Target, an ester cyclase from Halobacteria (possibly one domain of it): MASASAPTPTGNERIARRSPEEVASEGNVGLIDEICAEDVLDHSPLGEVRGRDELKAQISGLKESFSDFSATVEDAITEGDTVAMRVTLRGTHDGAFMGIEPTGKPIEVGNMVFTRIEDGVIAERWVQPDMLGMLTQLGAVEPPTA
Starting binder, a 78-residue minibinder: SFVREFLEESIDEYRELLAYGDVSSPEDREFYEAVREKVRQEIAMLEDFLRRTGGGSAVLREAAAELRAIYDELDALL

Modelled complex:
Amino acid sequence: MASASAPTPTGNERIARRSPEEVASEGNVGLIDEICAEDVLDHSPLGEVRGRDELKAQISGLKESFSDFSATVEDAITEGDTVAMRVTLRGTHDGAFMGIEPTGKPIEVGNMVFTRIEDGVIAERWVQPDMLGMLTQLGAVEPPTA
Amino acid sequence: SFVREFLEESIDEYRELLAYGDVSSPEDREFYEAVREKVRQEIAMLEDFLRRTGGGSAVLREAAAELRAIYDELDALL
């Protein structure tokens, strides 16, 4: 199955990076109409969404929960049409999140993002943010005492 | 400096938690249960990705195997 020895990682990687860098970080949610398939599918612990409008709503909700929300791509691996990214999420907890009232506390956690590119647009994403780490930073979870 | 490095850091953190491994209090047990669920979700994501891409990334396959070992240790602890 690994028959292609020289994929075009710059092209697919560049497309995949636009979601965290331009949509999430810069707040350009309308860009989803340009960079995502009409039937884009997003898998996350916060729920699965299908279609551009639902994805826009999910990302807008995160930006309402966290001010200065940003997603920095630290590294990426491309495997054919799919890009795995190591992302750092940052923000300030200024809105309700998962039933937790605003704490004013900052977050800085890892997020594993896999993105499938089809016909030059994002067709499918898998995201796995460090939710436990985030909840710990917000004070909603207390880690064991050493 | 790529996905491999990130996954190795997470795996190291899980191993440190397992080395501490004291679940005698209800609060600590709940935390370790949350860690187990987090690891389960990461495994599911990696395995789904590998299945869809034909298993091409040796880095991600190795990470999935290490996370499964960590999951088994968490399961035994709890």
């Amino acid at each position: 199955m690994a028959s292609a020895s020289a994929p075009t990682p710059t092209g697919n990687e560049r497309i995949a990076r636009r979601s965290p860098e331009e949509v999430a970080s810069e707040g350009n949610v309308g860009l989803i109409d340009e960079i995502c398939a009409e039937d884009v599918l997003d898998h996350s612990p916060l729920g699965e969404v299908r279609g551009r409008d639902e994805l826009k709503a999910q990302i807008s909700g995160l930006k309402e929960s966290f001010s200065d929300f940003s997603a920095t791509v630290e590294d990426a691996i491309t495997e054919g049409d799919t890009v795995a990214m190591r992302v750092t999420l940052r923000g300030t907890h200024d809105g309700a999140f998962m039933g937790i009232e605003p704490t004013g506390k900052p977050i800085e956690v890892g997020n594993m993002v896999f993105t499938r590119i089809e016909d030059g647009v994002i067709a499918e994403r898998w995201v796995q943010p460090d939710m436990l780490g985030m909840l710990t930073q917000l004070g909603a979870v207390e880690p064991p005492t050493a | 400096s790529f996905v491999r490095e990130f996954l190795e850091e997470s795996i190291d953190e899980y191993r440190e938690l397992l080395a501490y491994g004291d679940v005698s209090s209800p609060e600590d047990r709940e935390f370790y249960e949350a860690v187990r669920e987090k690891v389960r979700q990461e495994i599911a994501m990696l395995e789904d990705f590998l299945r869809r891409t034909g298993g091409g990334s040796a880095v991600l396959r190795e990470a999935a195997a290490e996370l499964r070992a960590i999951y088994d240790e968490l399961d035994a602890l709890l």

The site combines an open strand face, where the target's Met112, Phe114 and Trp126 offer greasy and aromatic surface, with a rim formed by its Asp130, Leu132 and the tail loop around Pro143 and Pro144. Nearby charges include the target's Asp75, Arg86, Arg116 and Glu124. The binder meets this surface mainly with helices 1 and 2. Structures and rankings alike are computed from interface scores; nothing here has been measured. In each step, the substitutions are made in the binder, on the running best.

Problem: Tyr20 sits on helix 1 and Leu46 on helix 2. What happens with Tyr20Glu and Leu46Tyr together?

Solution: The design ranks worse, and the starting binder remains the running best. Tyr20 lies against the target's Pro144, Thr145 and Ala146 and hydrogen-bonds to the backbone of Thr145; Glu20 keeps no steady contact. Tyr46 still touches the target's Phe114, as Leu46 does. Losing the aromatic ring at 20 probably hurts, though the pair is not separated.

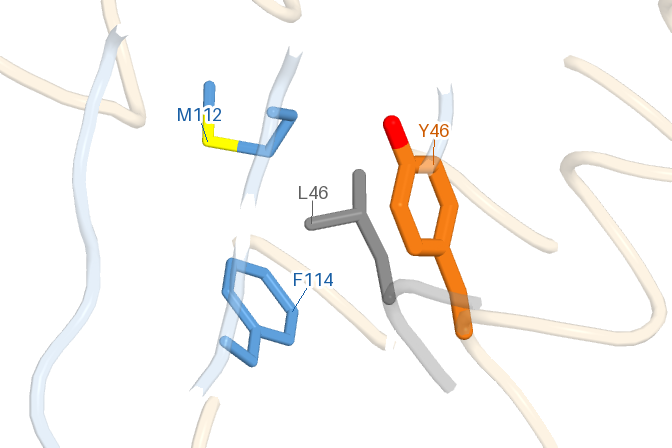
Close-up of Leu46Tyr, with the old side chain gray, the new one orange and the target's Met112 and Phe114 blue. These views use one predicted model apiece and draw its polar contacts as dashes; the discussion ignores those that don't recur across predictions.

Problem: Phe6 is on helix 1 and Phe31 on helix 2. Can the interface accept Phe6Gln with Phe31Leu?

Solution: It ranks far worse, so neither substitution is kept. Phe6 rests on the target's Arg86 and Gly110, while Phe31 covers Leu132, Val141, Pro143 and Pro144. The model places neither replacement reliably. A likely reason is the loss of two aromatic rings from a largely nonpolar contact, but the step cannot divide the blame.

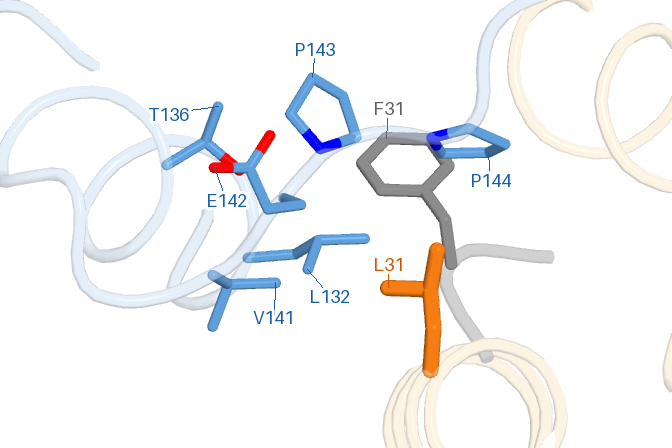
Close-up of Phe31Leu beside the target's Leu132, Thr136, Val141, Glu142, Pro143 and Pro144.

Problem: Asp48 and Phe49 are neighbors on helix 2. How does the design respond to Asp48Ser plus Phe49Gly?

Solution: This version ranks worse and is set aside. Asp48 hydrogen-bonds to the target's Trp126, and Phe49 lies against Thr82 and Phe114. Neither new residue has a dependable modelled position. Glycine has no side chain to replace the ring, which may explain much of the drop, although Ser48 changes at the same time.

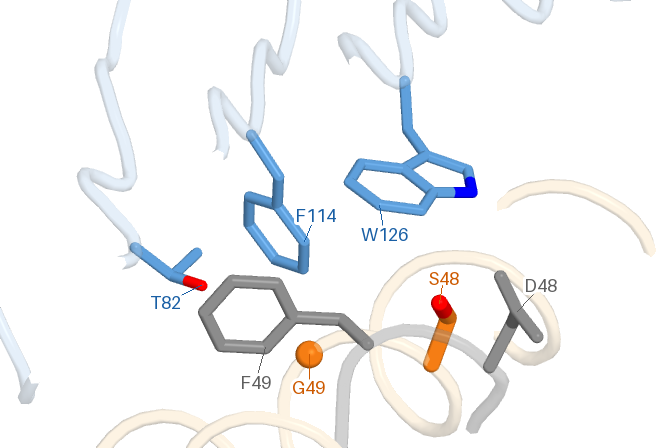
Close-up of Phe49Gly and Asp48Ser with the target's Thr82, Phe114 and Trp126.

Problem: Asp28 and Phe31 both face the target's tail loop from helix 2. What do Asp28Tyr and Phe31Met do there?

Solution: Together they rank worse, leaving the running best unchanged. Asp28 touches the target's Pro144; Phe31 spans Leu132, Val141, Pro143 and Pro144. With the substitutions, neither side chain is placed with confidence. Methionine is nonpolar but not aromatic, so the missing ring is a plausible cause; a new tyrosine nearby clouds the reading.

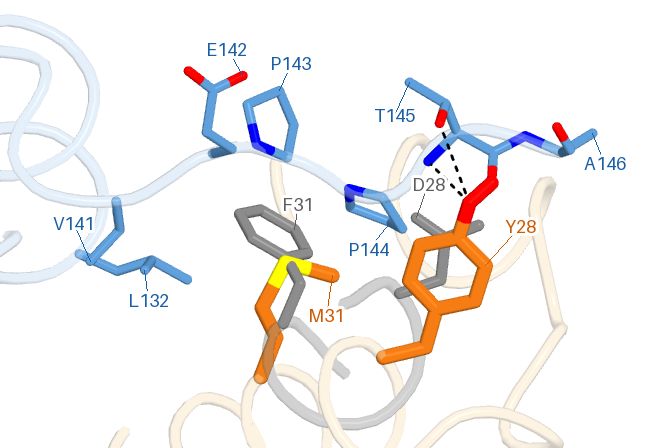
Close-up of Phe31Met and Asp28Tyr near the target's Leu132, Val141, Glu142, Pro143, Pro144, Thr145 and Ala146.

Problem: Val3 and Leu7 lie on helix 1. Does exchanging their sizes, through Val3Leu and Leu7Val, matter?

Solution: The result ranks about the same, and the running best stays. Leu3 touches the target's Ile77 just as Val3 does. Leu7 only grazes Met112, and Val7 loses even that. Both substitutions keep the side chains nonpolar, which fits the small effect.

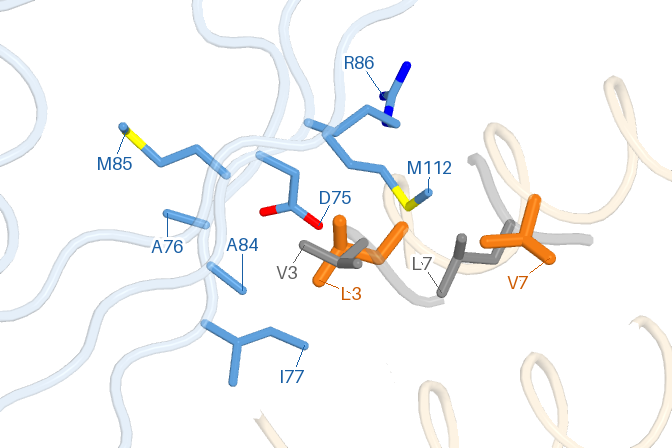
Close-up of Val3Leu and Leu7Val with the target's Asp75, Ala76, Ile77, Ala84, Met85, Arg86 and Met112.

Problem: On helix 2, Lys38 faces the rim and Met45 the strands. What follows from Lys38Asn and Met45Ile?

Solution: The pair ranks level with the running best, which is retained. Lys38 has a salt bridge with the target's Asp130 and touches Leu132; Asn38 gives up the charge pairing but hydrogen-bonds to the backbone of Leu132. Met45 reaches Met112, Phe114 and Trp126, among others, whereas Ile45 shifts toward His43 and Ser44 and keeps Trp126. These gains and losses may offset each other.

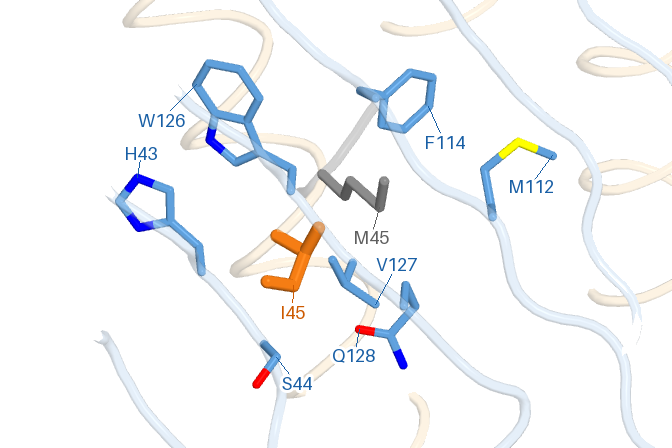
Close-up of Met45Ile with the target's His43, Ser44, Met112, Phe114, Trp126, Val127 and Gln128.

Problem: Lys38 and Asp48 sit on helix 2. What is the effect of Lys38Asp combined with Asp48Ser?

Solution: The design ranks far better and becomes the running best, carrying both substitutions. Yet Lys38 loses its salt bridge: Asp38 lies near the target's Asp130, a like charge, while still touching Leu132. Ser48 keeps the hydrogen bond to Trp126. Elsewhere Phe2 gains Ala76 and Met112, and Met45 loses Met112 and Val127. The contacts do not explain so large a gain, nor show which substitution brings it.

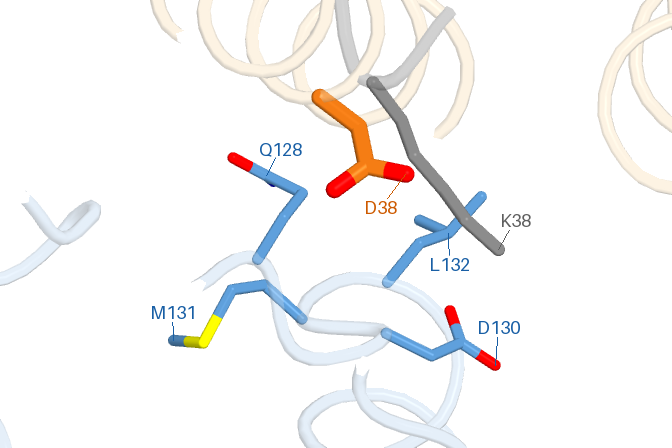
Close-up of Lys38Asp beside the target's Gln128, Asp130, Met131 and Leu132.

Problem: Phe31 and Glu42 are both on helix 2. How do Phe31Thr and Glu42Asp fare?

Solution: They rank far worse and are dropped. Phe31 now covers the target's Leu132, Val141, Glu142, Pro143 and Pro144, while Glu42 makes only slight contact with Gln128. Neither replacement is placed reliably. Threonine is small and partly polar, a poor substitute for a broad aromatic ring, so it is the likelier source of harm.

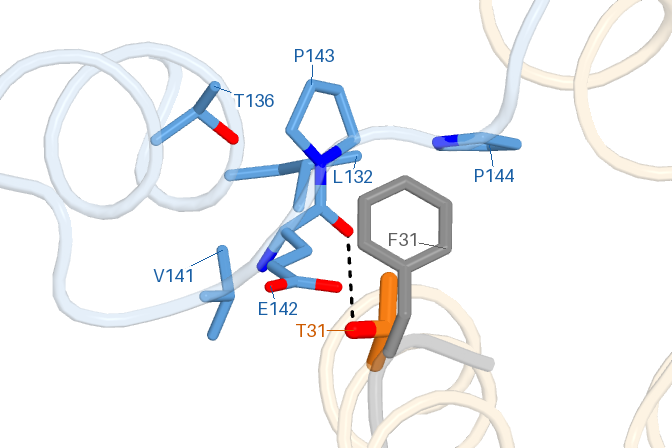
Close-up of Phe31Thr with the target's Leu132, Thr136, Val141, Glu142, Pro143 and Pro144.

Problem: Asp38 can be lengthened and Met45 reshaped on helix 2. What do Asp38Glu and Met45Leu give?

Solution: This combination ranks worse, so Asp38 and Met45 remain. Glu38 stays near the like-charged Asp130 of the target, keeps Leu132 and adds a hydrogen bond to its backbone. Leu45 retains Trp126 and Gln128 and gains Val127, but loses Phe114. That lost contact may matter; the paired design does not settle it.

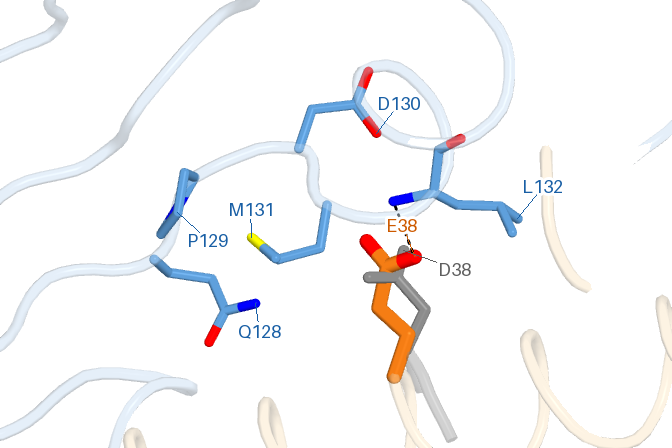
Close-up of Asp38Glu with the target's Gln128, Pro129, Asp130, Met131 and Leu132.

Problem: Phe6 on helix 1 and Phe49 on helix 2 both face the strands. What comes of Phe6Trp with Phe49Ala?

Solution: The design ranks far worse and is not carried forward. Trp6 keeps Phe6's contact with the target's Met112 and adds Gln128. Ala49 keeps Phe114 and Trp126 but loses Thr82. The much smaller side chain at 49 probably covers less nonpolar surface, though the bulkier Trp6 could also contribute.

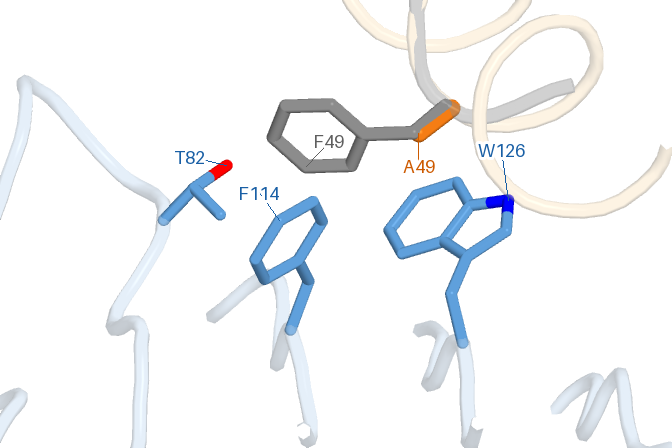
Close-up of Phe49Ala with the target's Thr82, Phe114 and Trp126.

Problem: Val35 and Glu42 are on helix 2. What happens with Val35Ala and Glu42Val?

Solution: It ranks better, and both substitutions enter the running best. Ala35 still touches the target's Leu132, as Val35 does. Glu42 only brushes Gln128, while Val42 makes a fuller contact. Removing a charge that has no partner in the listed contacts may help, but the two effects are not isolated.

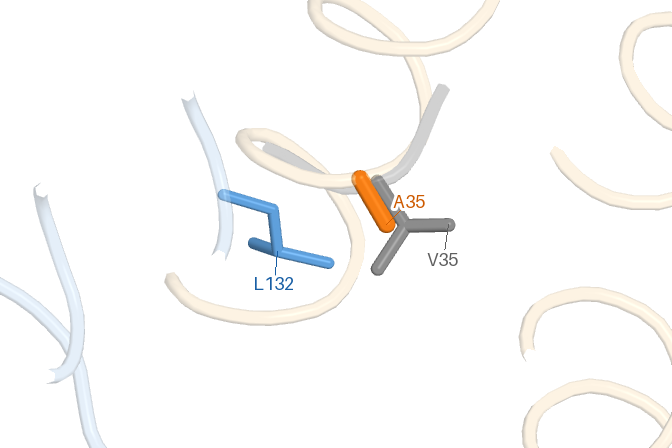
Close-up of Val35Ala beside the target's Leu132.

Problem: Tyr20 is on helix 1 and Met45 on helix 2. Can both positions take charge, as Tyr20Asp and Met45Lys?

Solution: The design ranks about the same, and the running best stays. Asp20 loses Tyr20's contacts with the target's Pro144, Thr145 and Ala146. Lys45 gives up Phe114 and Trp126 but reaches His43 and Ser44 and hydrogen-bonds to Gln128. Asp38 also gains a hydrogen bond to the backbone of Leu132. The new polar contacts may compensate for the lost nonpolar ones.

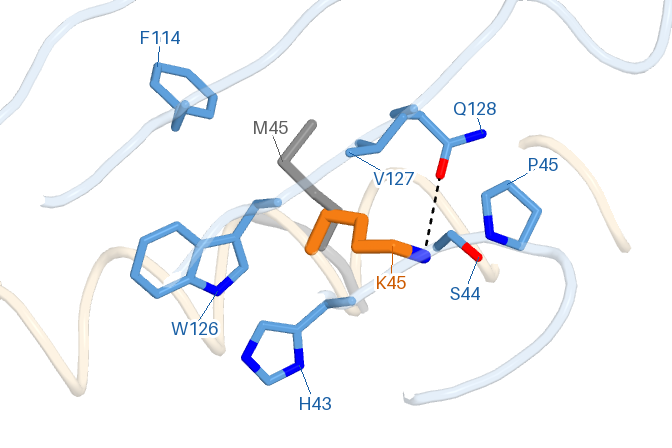
Close-up of Met45Lys with the target's His43, Ser44, Pro45, Phe114, Trp126, Val127 and Gln128.

Problem: Ala35 and Leu46 are both on helix 2. What do Ala35Leu and Leu46Val do?

Solution: Together they rank far worse and are rejected. Leu35 touches the target's Leu132, as Ala35 does, while Val46 loses the faint contact Leu46 has with Phe114. Extra bulk at 35 may fit poorly, but the listed contacts do not account for the size of the drop.

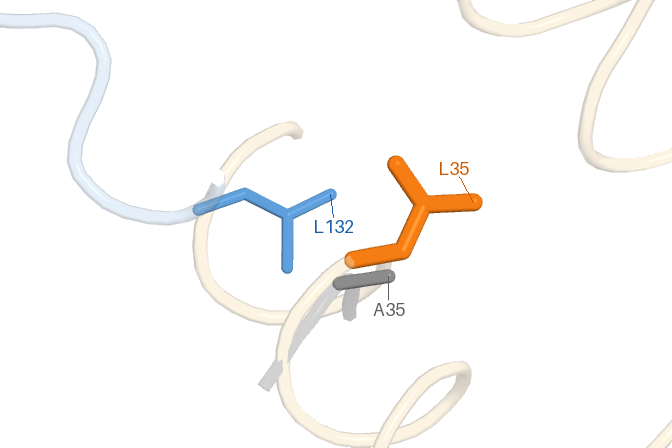
Close-up of Ala35Leu beside the target's Leu132.

Problem: What if Tyr20 on helix 1 and Met45 on helix 2 become Tyr20Ile and Met45Phe?

Solution: The design ranks better and becomes the running best with both substitutions. Ile20 keeps the target's Pro144 but loses Thr145 and Ala146. Phe45 keeps Phe114, Trp126 and Gln128 and adds Met112 and Val127. An aromatic ring suits this nonpolar, aromatic patch, so Phe45 is the likelier contributor, though Ile20 is not tested apart from it.

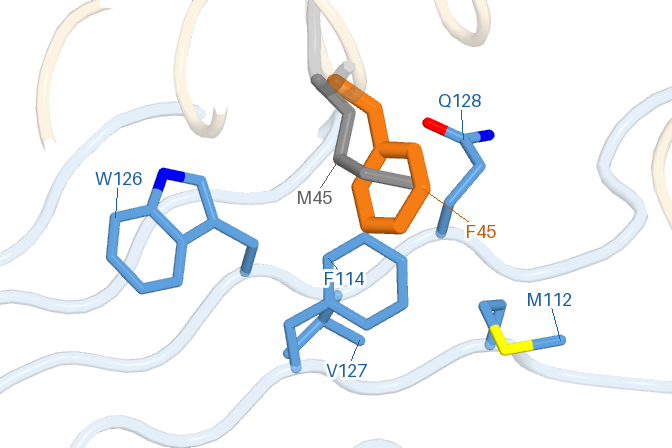
Close-up of Met45Phe with the target's Met112, Phe114, Trp126, Val127 and Gln128.

Problem: Phe31 and Ala35 lie one turn apart on helix 2. How does the interface take Phe31Tyr with Ala35Val?

Solution: It ranks about the same, so the running best is unchanged. Tyr31 keeps every contact Phe31 has, from the target's Leu132 to Pro144, and Val35 touches Leu132 more fully than Ala35. Leu17 and Ile20 lose Pro144. Keeping the aromatic ring at 31 plausibly explains the tolerance.

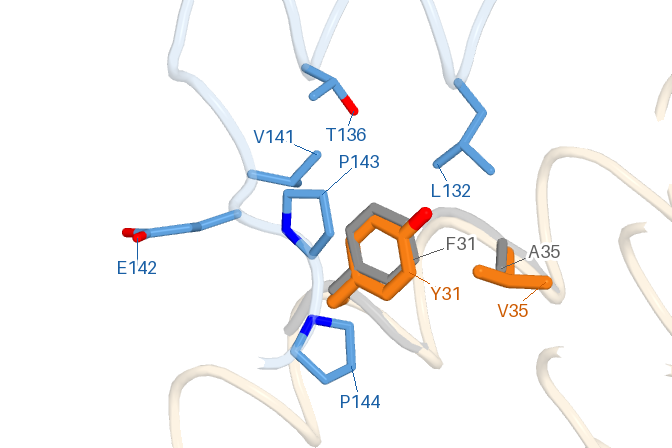
Close-up of Phe31Tyr and Ala35Val with the target's Leu132, Thr136, Val141, Glu142, Pro143 and Pro144.

Problem: Glu27 and Asp38 are on helix 2. What do Glu27Met and Asp38Glu change?

Solution: Very little: the design ranks about the same and is not adopted. Met27 contacts the target's Glu142 more fully than Glu27 does. Glu38 keeps Leu132, remains near Asp130 and adds a hydrogen bond to the backbone of Met131. Ile20 loses Pro144. Since Glu38 keeps the charge of Asp38, a small effect is unsurprising.

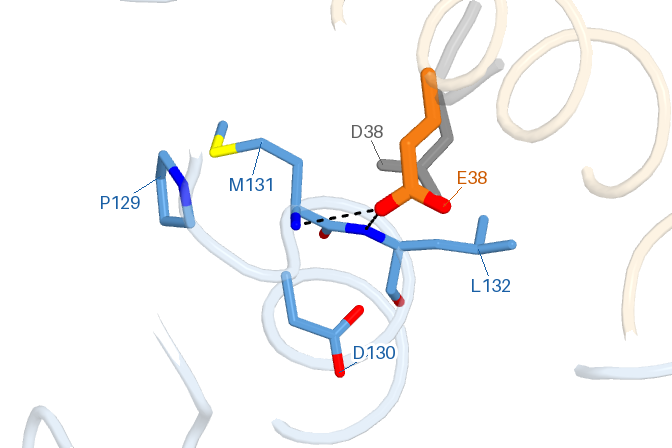
Close-up of Asp38Glu with the target's Pro129, Asp130, Met131 and Leu132.

Problem: Phe2 is near the start of helix 1, and Asp38 is on helix 2. What follows from Phe2Val and Asp38Glu?

Solution: The design ranks worse, and the running best stands. Phe2 touches the target's Asp75, Ala76, Ile77, Ala84, Met85, Arg86 and Met112; Val2 keeps only Asp75, Ile77 and Arg86. Glu38 makes the same contacts as in the previous step, where the ranking holds steady, so the smaller side chain at 2 is the likelier cause.

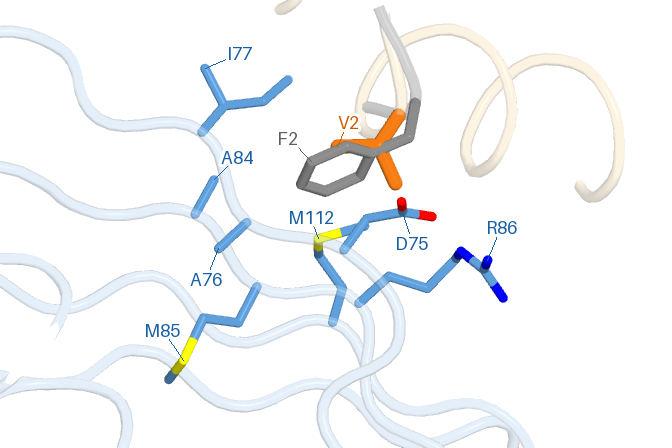
Close-up of Phe2Val with the target's Asp75, Ala76, Ile77, Ala84, Met85, Arg86 and Met112.

The overall best is the design with Tyr20Ile, Val35Ala, Lys38Asp, Glu42Val, Met45Phe and Asp48Ser, which ranks far better than the start: SFVREFLEESIDEYRELLAIGDVSSPEDREFYEAAREDVRQVIAFLESFLRRTGGGSAVLREAAAELRAIYDELDALL

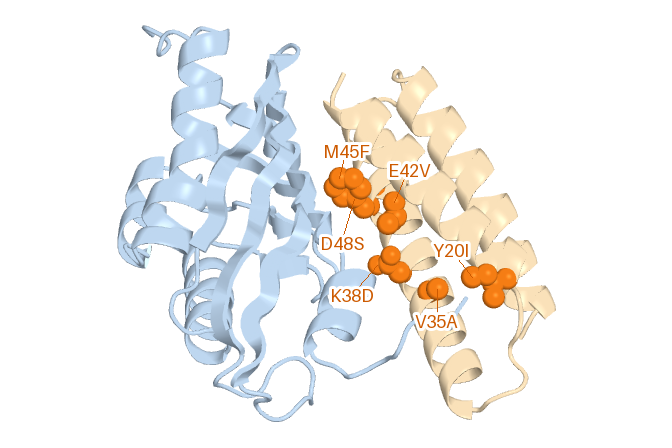
The whole final complex, with the target pale blue, the binder pale orange and the side chains that differ from the start as orange spheres.

Problem: What does this target want from a binder?

Solution: The predictions favor aromatic side chains at the main contact positions. At 31, Phe or Tyr holds its rank against the target's Leu132 and tail loop, while the steps with Leu, Met or Thr all fall. Phe also looks best at 2, 6 and 49, although every test there includes a second substitution. At 45, Phe appears in a step that gains, Ile and Lys in steps that hold level, and Leu in one that falls.

Around this core, the needs are looser. Position 20 appears in a gain as Ile, but acidic replacements there bring no steady contact. Small Ala or Val seems acceptable at 35, whereas Leu coincides with a large drop. Val at 42 and Ser at 48 belong to the best design, with Ser48 hydrogen-bonding to the target's Trp126. Arg52, never varied, forms a salt bridge with the target's Glu124. Asp38 remains a puzzle: it accompanies the largest gain despite lying near the target's Asp130, so it is no general case for placing like charges together. What the predictions most clearly advise against is trading the large aromatic rings for small or polar side chains.